# Shaping a minibinder against a retroviral RNase H domain

A phenylalanine on a helix, flanked by an aspartate and several histidines, marked the binding site on the RNase H type-1 domain of the Walleye dermal sarcoma virus Gag-Pol polyprotein.

Target sequence: PDPDMTLFSDGSYTTGRGGAAVVMHRPVTDDFIIIHQQPGGASAQTAELLALAAACHLATDKTVNIYTDSRYAYGVVHDFGHLWMHRGFVTSAGTPIKNHKEIEYLLKQIMKPKQVSVIKIEAHTKGVSMEVRGNAAADEAAKNAVF

Starting binder, 65 residues: SLNFPLMGPKEALARAIELRDKYKKKVDELEAMESSDKVQEDLAYYRDMLSIAKGDVAFFTKELQ

Predicted starting complex, target first:
């Protein structure tokens, strides 16, 4: 079954400037449009977390496939997110984990879609598949998202 | 396909241990490889993930006490 939305999220961080973007695939025209750009925060990791969180938010109440080339963001949502949510329903204690604010925000947003699949793809590959073209479009949009 | 059902404390600890073991194995594999910029980049990433997993194991271990 096809999702309601197919999104590509990417973050960029170079020379002290971060950007985050979300690109949507339109299946009828088989093209890609930028549906979100924002600052990406203080690191490549925060840019990737913010991009994925924005994609989840934009897919509120929808079924969505969200593609990312970030092993970090993928690992957060697949490996640690469930445990972090379990800990995150209690008051923070001790030293916060790295990027905890962005992770908490992401974990709230990932609950907003009706159903979400986060799919990891390879960065910077060549080809003409939807996955390669969409990831390239998101990469470009994130790099251009600096304000 | 992401799903976050409630877990009991024993189930949360078991998952934390599984993740610690997963990341420890990956670190061990990378430490056995010939060094390169790529291997060092991967080690930095997986060591960070292992550190997080160890913290989760400690947290949920204490929660059961």
């Amino acid at each position: 079954p096809d999702p309601d939305m197919t999104l590509f999220s990417d973050g960029s961080y170079t020379t002290g400037r971060g950007g985050a973007a979300v690109v949507m695939h339109r299946p009828v025209t088989d093209d890609f449009i930028i549906i979100h750009q924002q600052p990406g925060g203080a690191s490549a990791q925060t840019a990737e977390l913010l991009a994925l969180a924005a994609a989840c938010h934009l897919a509120t109440d929808k079924t969505v496939n969200i593609y990312t080339d970030s092993r970090y963001a993928y690992g957060v949502v697949h490996d640690f997110g469930h445990l972090w949510m379990h800990r995150g329903f209690v008051t923070s204690a001790g030293t916060p984990i790295k990027n905890h604010k962005e992770i908490e925000y992401l974990l709230k947003q990932i609950m907003k879609p009706k159903q979400v699949s986060v799919i990891k793809i390879e960065a910077h590959t060549k080809g003409v598949s939807m996955e390669v073209r969409g990831n390239a479009a998101a990469d470009e949009a994130a790099k251009n998202a600096v304000f | 396909s992401l799903n976050f059902p409630l877990m009991g404390p024993k189930e949360a600890l078991a998952r934390a241990i599984e993740l610690r073991d997963k990341y420890k194995k990956k670190v061990d594999e990378l430490e056995a490889m010939e060094s390169s910029d790529k291997v060092q980049e991967d080690l930095a990433y997986y060591r960070d993930m292992l550190s997080i997993a160890k913290g989760d194991v400690a947290f949920f271990t204490k929660e059961l006490q």

That phenylalanine, the target's Phe80, was surrounded by Leu19 and Tyr23 from the binder's first helix and Ile52 and Ala53 from its second. The binder's N-terminal loop ran across target residues His78, His82 and Ile110, while salt bridges engaged the target's Arg71, Asp79 and Arg87.

All structures and binding effects described here, however plausible, were computed and not measured. Each variant was made from the best binder so far, called the reference, and compared with it.

## 1. P5T/Y45W/A53W

In the starting binder, loop residue Pro5 lay against the target's His82. On the second helix, Tyr45 touched target residues Arg71 and Tyr72, and Ala53 met the target's Phe80. The three substitutions together were predicted to be severely damaging and were dropped. No reliable bound arrangement emerged. Tryptophan may have been too large for the space alanine occupied, but no single substitution could be blamed.

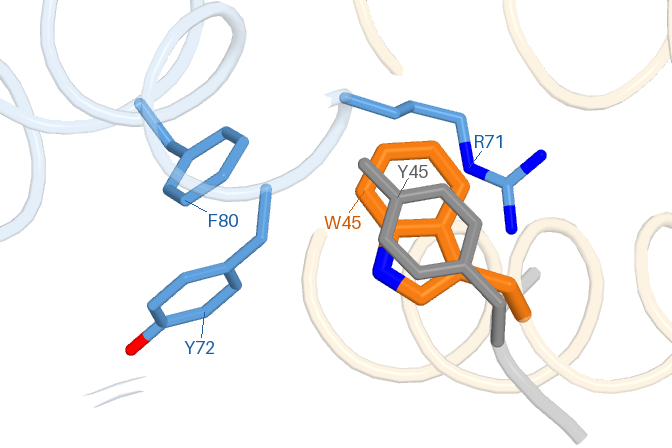
The Y45W site near target Arg71, Tyr72 and Phe80, with the old side chain in gray, the new in orange and target residues in blue. Throughout, dashed lines are the polar contacts of just the one model drawn; the description keeps to bonds found in a majority of the models.

## 2. Y45F/S51A/E63L

The binder's Tyr45 also hydrogen-bonded to the backbone of target Arg71, whereas Ser51 and Glu63, on the same binder helix, had no lasting contact. This variant came out ahead in the prediction and became the reference.

Phe45 gave up the hydrogen bond but stayed against the target's Arg71 and Tyr72, suggesting that the hydroxyl was dispensable. Ala51 grazed target Ile97, and Leu63 made no steady contact. Elsewhere, binder Asp48 gained polar links to the target's Gln45 and Lys98, while binder Arg15 lost its salt bridge to target Asp79. The credit belonged to the set as a whole.

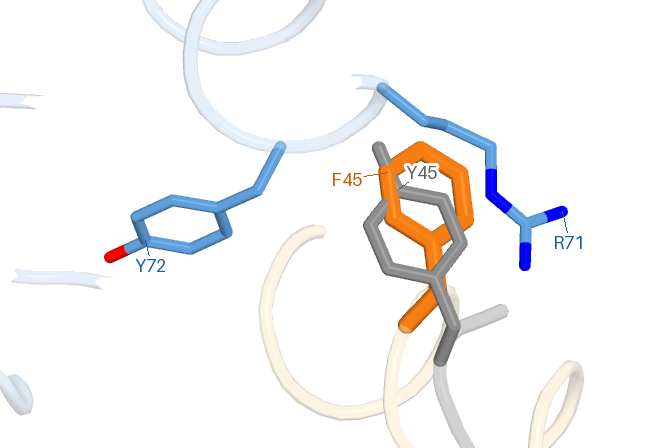
Y45F beside the target's Arg71 and Tyr72.

## 3. P5E

The binder's Pro5 rested on target His82, and its backbone hydrogen-bonded to that residue and to target His86. The glutamate variant was expected to be a weaker binder and was set aside. Of those contacts, only the hydrogen bond to His82 survived. Proline probably supplied both a small nonpolar surface and a constraint on the loop's shape.

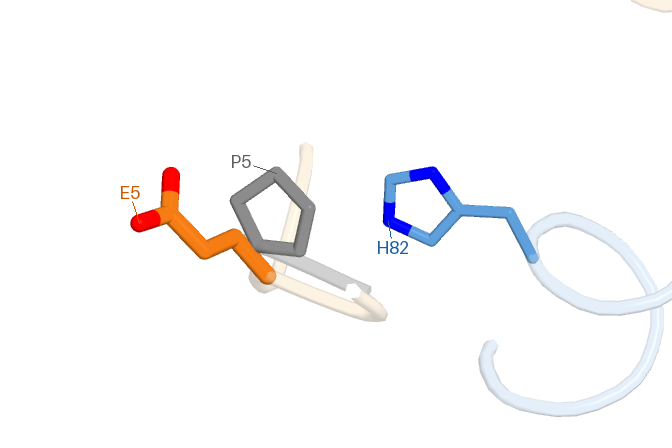
P5E beside the target's His82.

## 4. L2Y/A16Y/M49L

The binder's Leu2 sat among the target's Val77, His78, Ile110 and Val116. On the binder's helices, Ala16 brushed target Leu83, and Met49 lay across target Tyr72, Gly75 and Phe80. The combination fell far behind in the prediction, leaving the reference unchanged. The binder could not be placed with confidence, so there were no new contacts to explain the loss. Crowding by either tyrosine was one possibility.

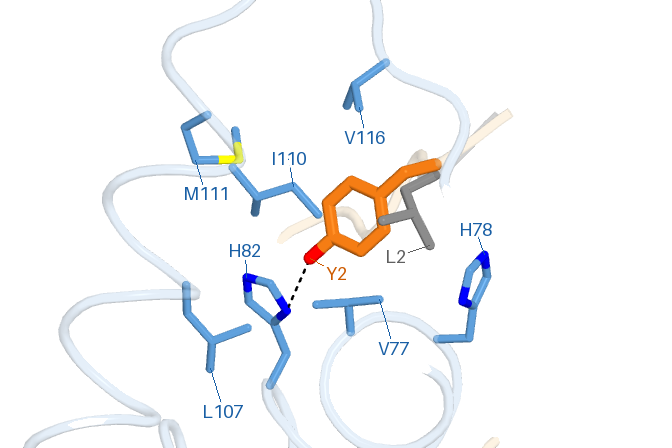
The L2Y site with target residues including Val77, His78, Ile110 and Val116.

## 5. M7F

Met7, in the binder's loop, touched the target's His82 and His86. Phenylalanine here was predicted to be damaging and was not kept. It retained a backbone hydrogen bond to His86 but no longer packed against it, and binder Phe4 lost contact with target Met85. A flexible side chain may have followed this surface more easily than a rigid ring.

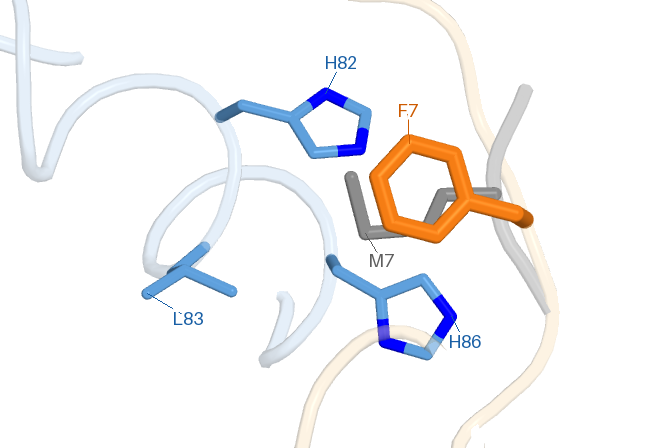
M7F with the target's His82, Leu83 and His86.

## 6. D56S

Asp56, on the binder's second helix, formed a salt bridge with target Arg87 and a hydrogen bond with target Trp84. The substitution was predicted to be advantageous and was carried forward.

Ser56 made neither interaction and only skimmed the target's Phe80 and Leu83. However, binder Ile52 now reached target Ile103, and binder Leu2 regained target Val118. Stripping water from a carboxylate in such nonpolar surroundings may have cost more than the salt bridge repaid.

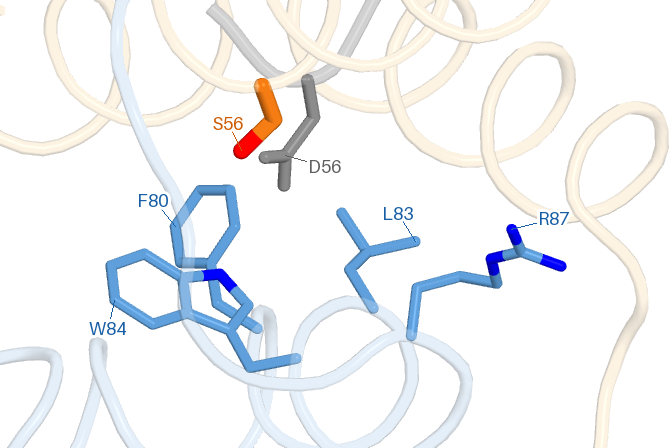
D56S among the target's Phe80, Leu83, Trp84 and Arg87.

## 7. I52V

The binder's Ile52 fitted against a hydrophobic patch formed by the target's Phe80, Ile97 and Ile103. With valine, the design came out behind in the prediction, so isoleucine stayed. Val52 still touched Phe80 and Ile97 but fell short of Ile103, suggesting that the missing carbon had helped to fill the patch.

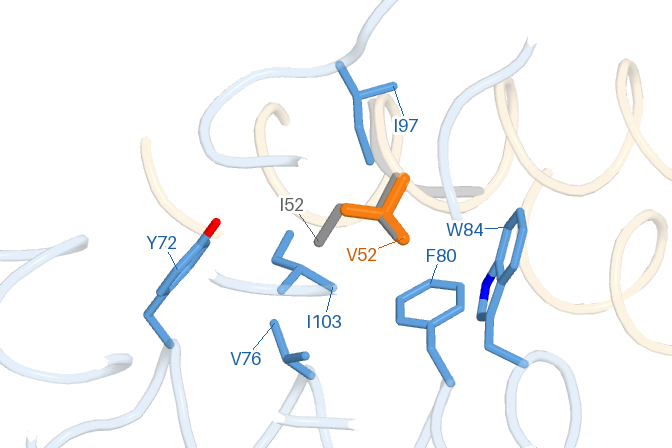
I52V with target residues including Phe80, Ile97 and Ile103.

## 8. L2I

In the reference, Leu2 contacted the target's His78, Ile110, Val116 and Val118, and its backbone paired with that of Val116. Exchanging it for its isomer was predicted to be highly damaging, and leucine was retained.

Ile2 preserved the backbone hydrogen bond and touched target Val77, but lost its packing with Ile110 and Val116. Since both residues are hydrophobic, shape was the likely cause: isoleucine branches next to the backbone, whereas leucine carries its bulk farther out.

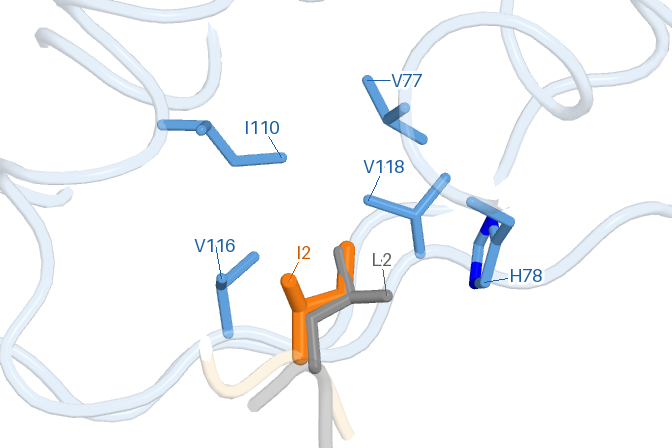
L2I among the target's Val77, His78, Ile110, Val116 and Val118.

## 9. L19R

Leu19, on the binder's first helix, leaned on the target's Asp79 and Phe80. The arginine variant was expected to bind more weakly and was discarded. Arg19 kept both contacts and added a salt bridge to Asp79, so the contacts did not explain the result. With binder Lys22 and Tyr23 already serving that aspartate, another partly buried charge may have offered little.

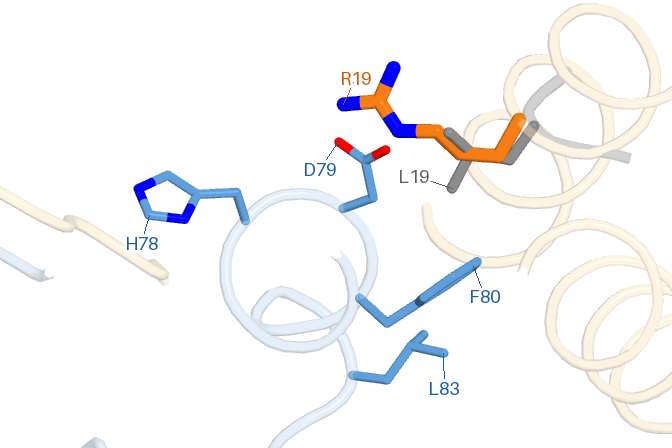
L19R near the target's His78, Asp79, Phe80 and Leu83.

## 10. M7F/D48E/I52E

The binder's Met7 lay on target His82 and His86, its Asp48 engaged target Gln45, Tyr72 and Lys98, and its Ile52 occupied the hydrophobic patch. This variant finished behind in the prediction, and the reference stood.

Phe7 touched both histidines this time, while Glu48 kept only the salt bridge to Lys98. Glu52 gained polar links to the target's Trp84 and Arg87 but left Ile97 and Ile103. Trading hydrophobic contact for charge plausibly hurt, although M7F had already been unfavorable alone.

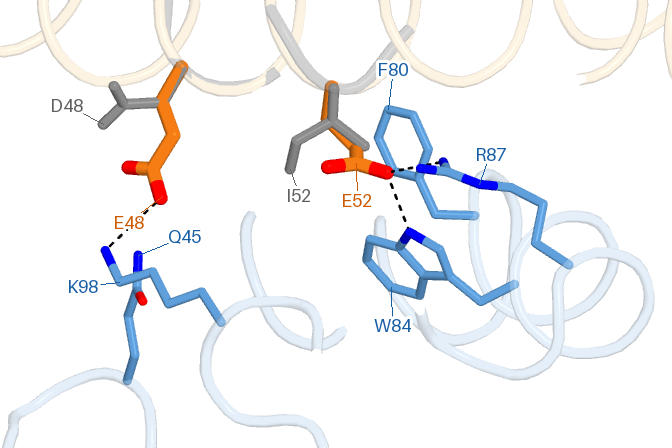
I52E and D48E with target Gln45, Phe80, Trp84, Arg87 and Lys98, the old binder overlaid on the new pose.

## 11. G55L

Gly55, in the binder's second helix, made only glancing contact with target Ile97. The leucine variant was expected to be a stronger binder and became the reference. Leu55 settled against the target's Phe89 and Ile97, and binder Ser56 gained a hydrogen bond to target Trp84. Leucine probably covered unused nonpolar surface, and it may also have steadied the helix, which glycine tends to loosen.

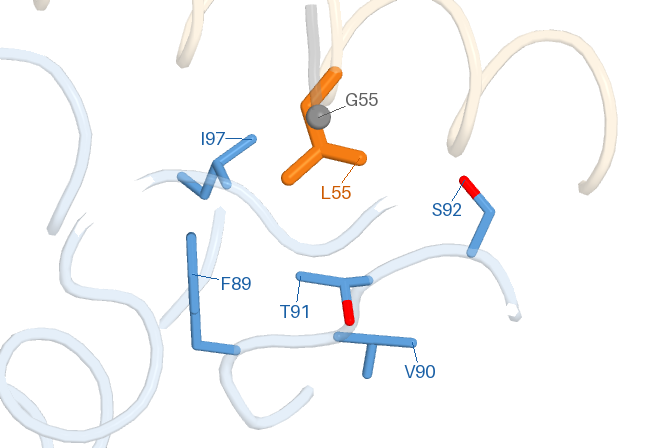
G55L beside target residues including Phe89, Val90 and Ile97.

## 12. S1T/L2H/L63W

The binder's Ser1 contacted Gln115 and Ser117 on a target strand, next to the pocket holding binder Leu2. Near the binder's other end, Leu63 just reached target Arg87. The set was predicted to be damaging and was not adopted.

Thr1 added hydrogen bonds to the strand, and His2 bonded to target Ser117 but lost all of leucine's packing. Trp63 found no stable partner. The vacated pocket was the likeliest cause, in keeping with L2I, though this variant did not isolate it.

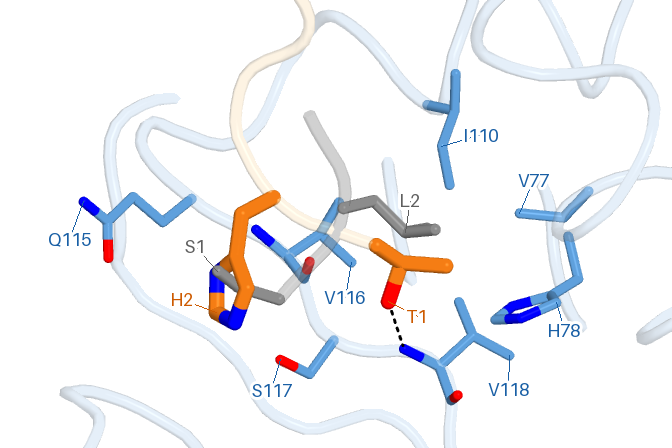
L2H and S1T with target residues including Ile110, Gln115, Val116 and Ser117.

## 13. I52F

In the current reference, Ile52 touched the target's Phe80 and Ile97. Phenylalanine was predicted to be tolerated, with essentially no change, and the reference kept isoleucine. The ring additionally reached the target's Tyr72, Trp84 and Ile103, but binder Pro5 lost its hold on target His82. Gains in the patch may have been offset in the loop.

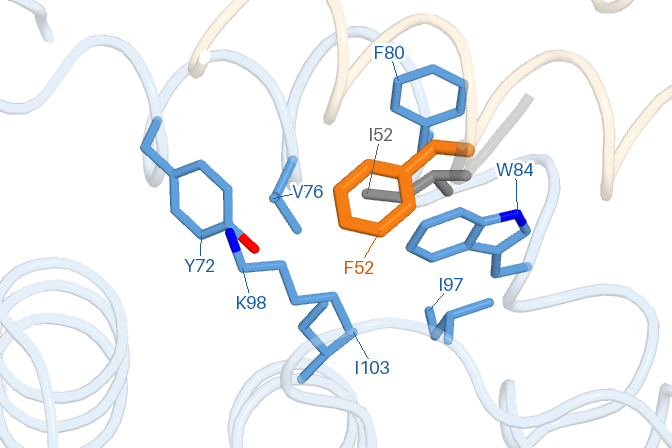
I52F among target residues including Tyr72, Phe80, Trp84, Ile97 and Ile103.

## 14. D42Y/F45W/S56W

Along the binder's second helix, Asp42 formed a salt bridge with target Arg71, Phe45 lay on target Arg71 and Tyr72, and Ser56 hydrogen-bonded to target Trp84. The variant was expected to be a much weaker binder and was rejected.

Tyr42 replaced the salt bridge with a hydrogen bond and packing, Trp45 kept the same neighbors, and Trp56 spread over target residues including Phe80, Trp84 and Phe89. Meanwhile, binder Ser1 and Leu2 lost contacts with the target strand. The combined bulk may have shifted the binder enough to loosen its N-terminus.

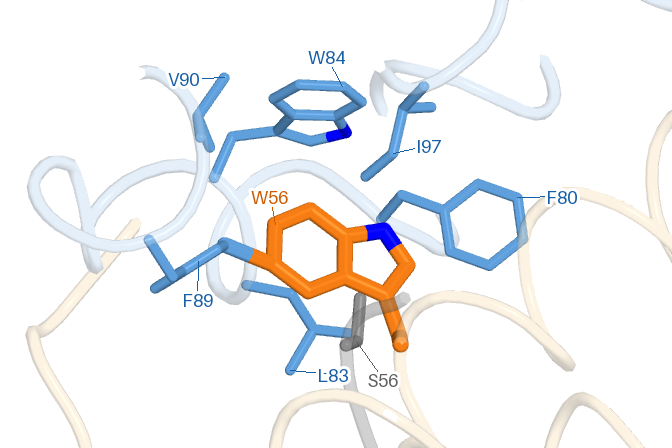
S56W among the target's Phe80, Leu83, Trp84, Phe89, Val90 and Ile97.

## 15. A12I/A16F/M49I

On the binder's first helix, Ala12 and Ala16 lightly touched target Leu83, with Ala12 also grazing target Arg87. Binder Met49 rested on the target's Tyr72 and Gly75. This variant came out far behind in the prediction and was not kept.

The binder adopted a different pose. Ile12 had no persistent contact, Phe16 met target His82, Leu83 and His86, and Ile49 moved to target Phe80 and Trp84. The original arrangement may have lacked room for the enlarged side chains, although the three effects could not be separated.

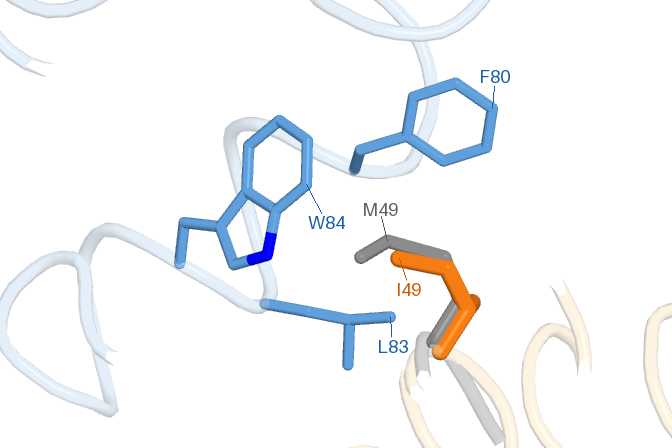
M49I with target Phe80, Leu83 and Trp84, the old binder overlaid on the new pose.

## The final design and what the target wants

Variant 11 was the best design overall. It carried Y45F/S51A/G55L/D56S/E63L and came out far ahead of the starting binder in the prediction.

Final sequence: SLNFPLMGPKEALARAIELRDKYKKKVDELEAMESSDKVQEDLAFYRDMLAIAKLSVAFFTKLLQ

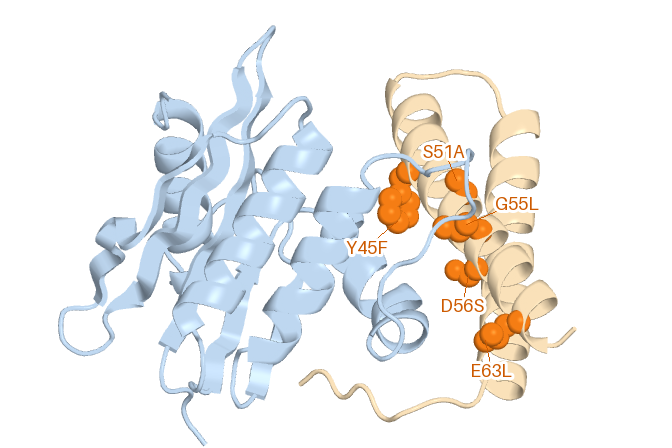
The final complex, with the target in pale blue, the binder in pale orange and side chains that differ from the start as orange spheres.

In the binder's loop, the predictions favored leucine at position 2, in the pocket by the target's Ile110 and Val116. They also preferred Pro5 and Met7 against target His82. Binder Phe4 contributed packing nearby but was never varied.

On the binder's helices, they favored hydrophobic cover for the target's Phe80, Phe89 and Ile97: leucine at 19 and 55, and isoleucine or phenylalanine at 52. Small, neutral serine suited position 56. Phenylalanine at 45 was supported only as part of a set. Around this core, the binder retained salt bridges from Lys22, Asp42 and Asp48 to the target's Asp79, Arg71 and Lys98, respectively, none of them tested alone.

The predictions argued against reshaping the binder's Leu2, shortening its Ile52, or placing charge at positions 19, 56 and probably 52, even where a salt bridge formed. They also disfavored every set that introduced several large side chains at once.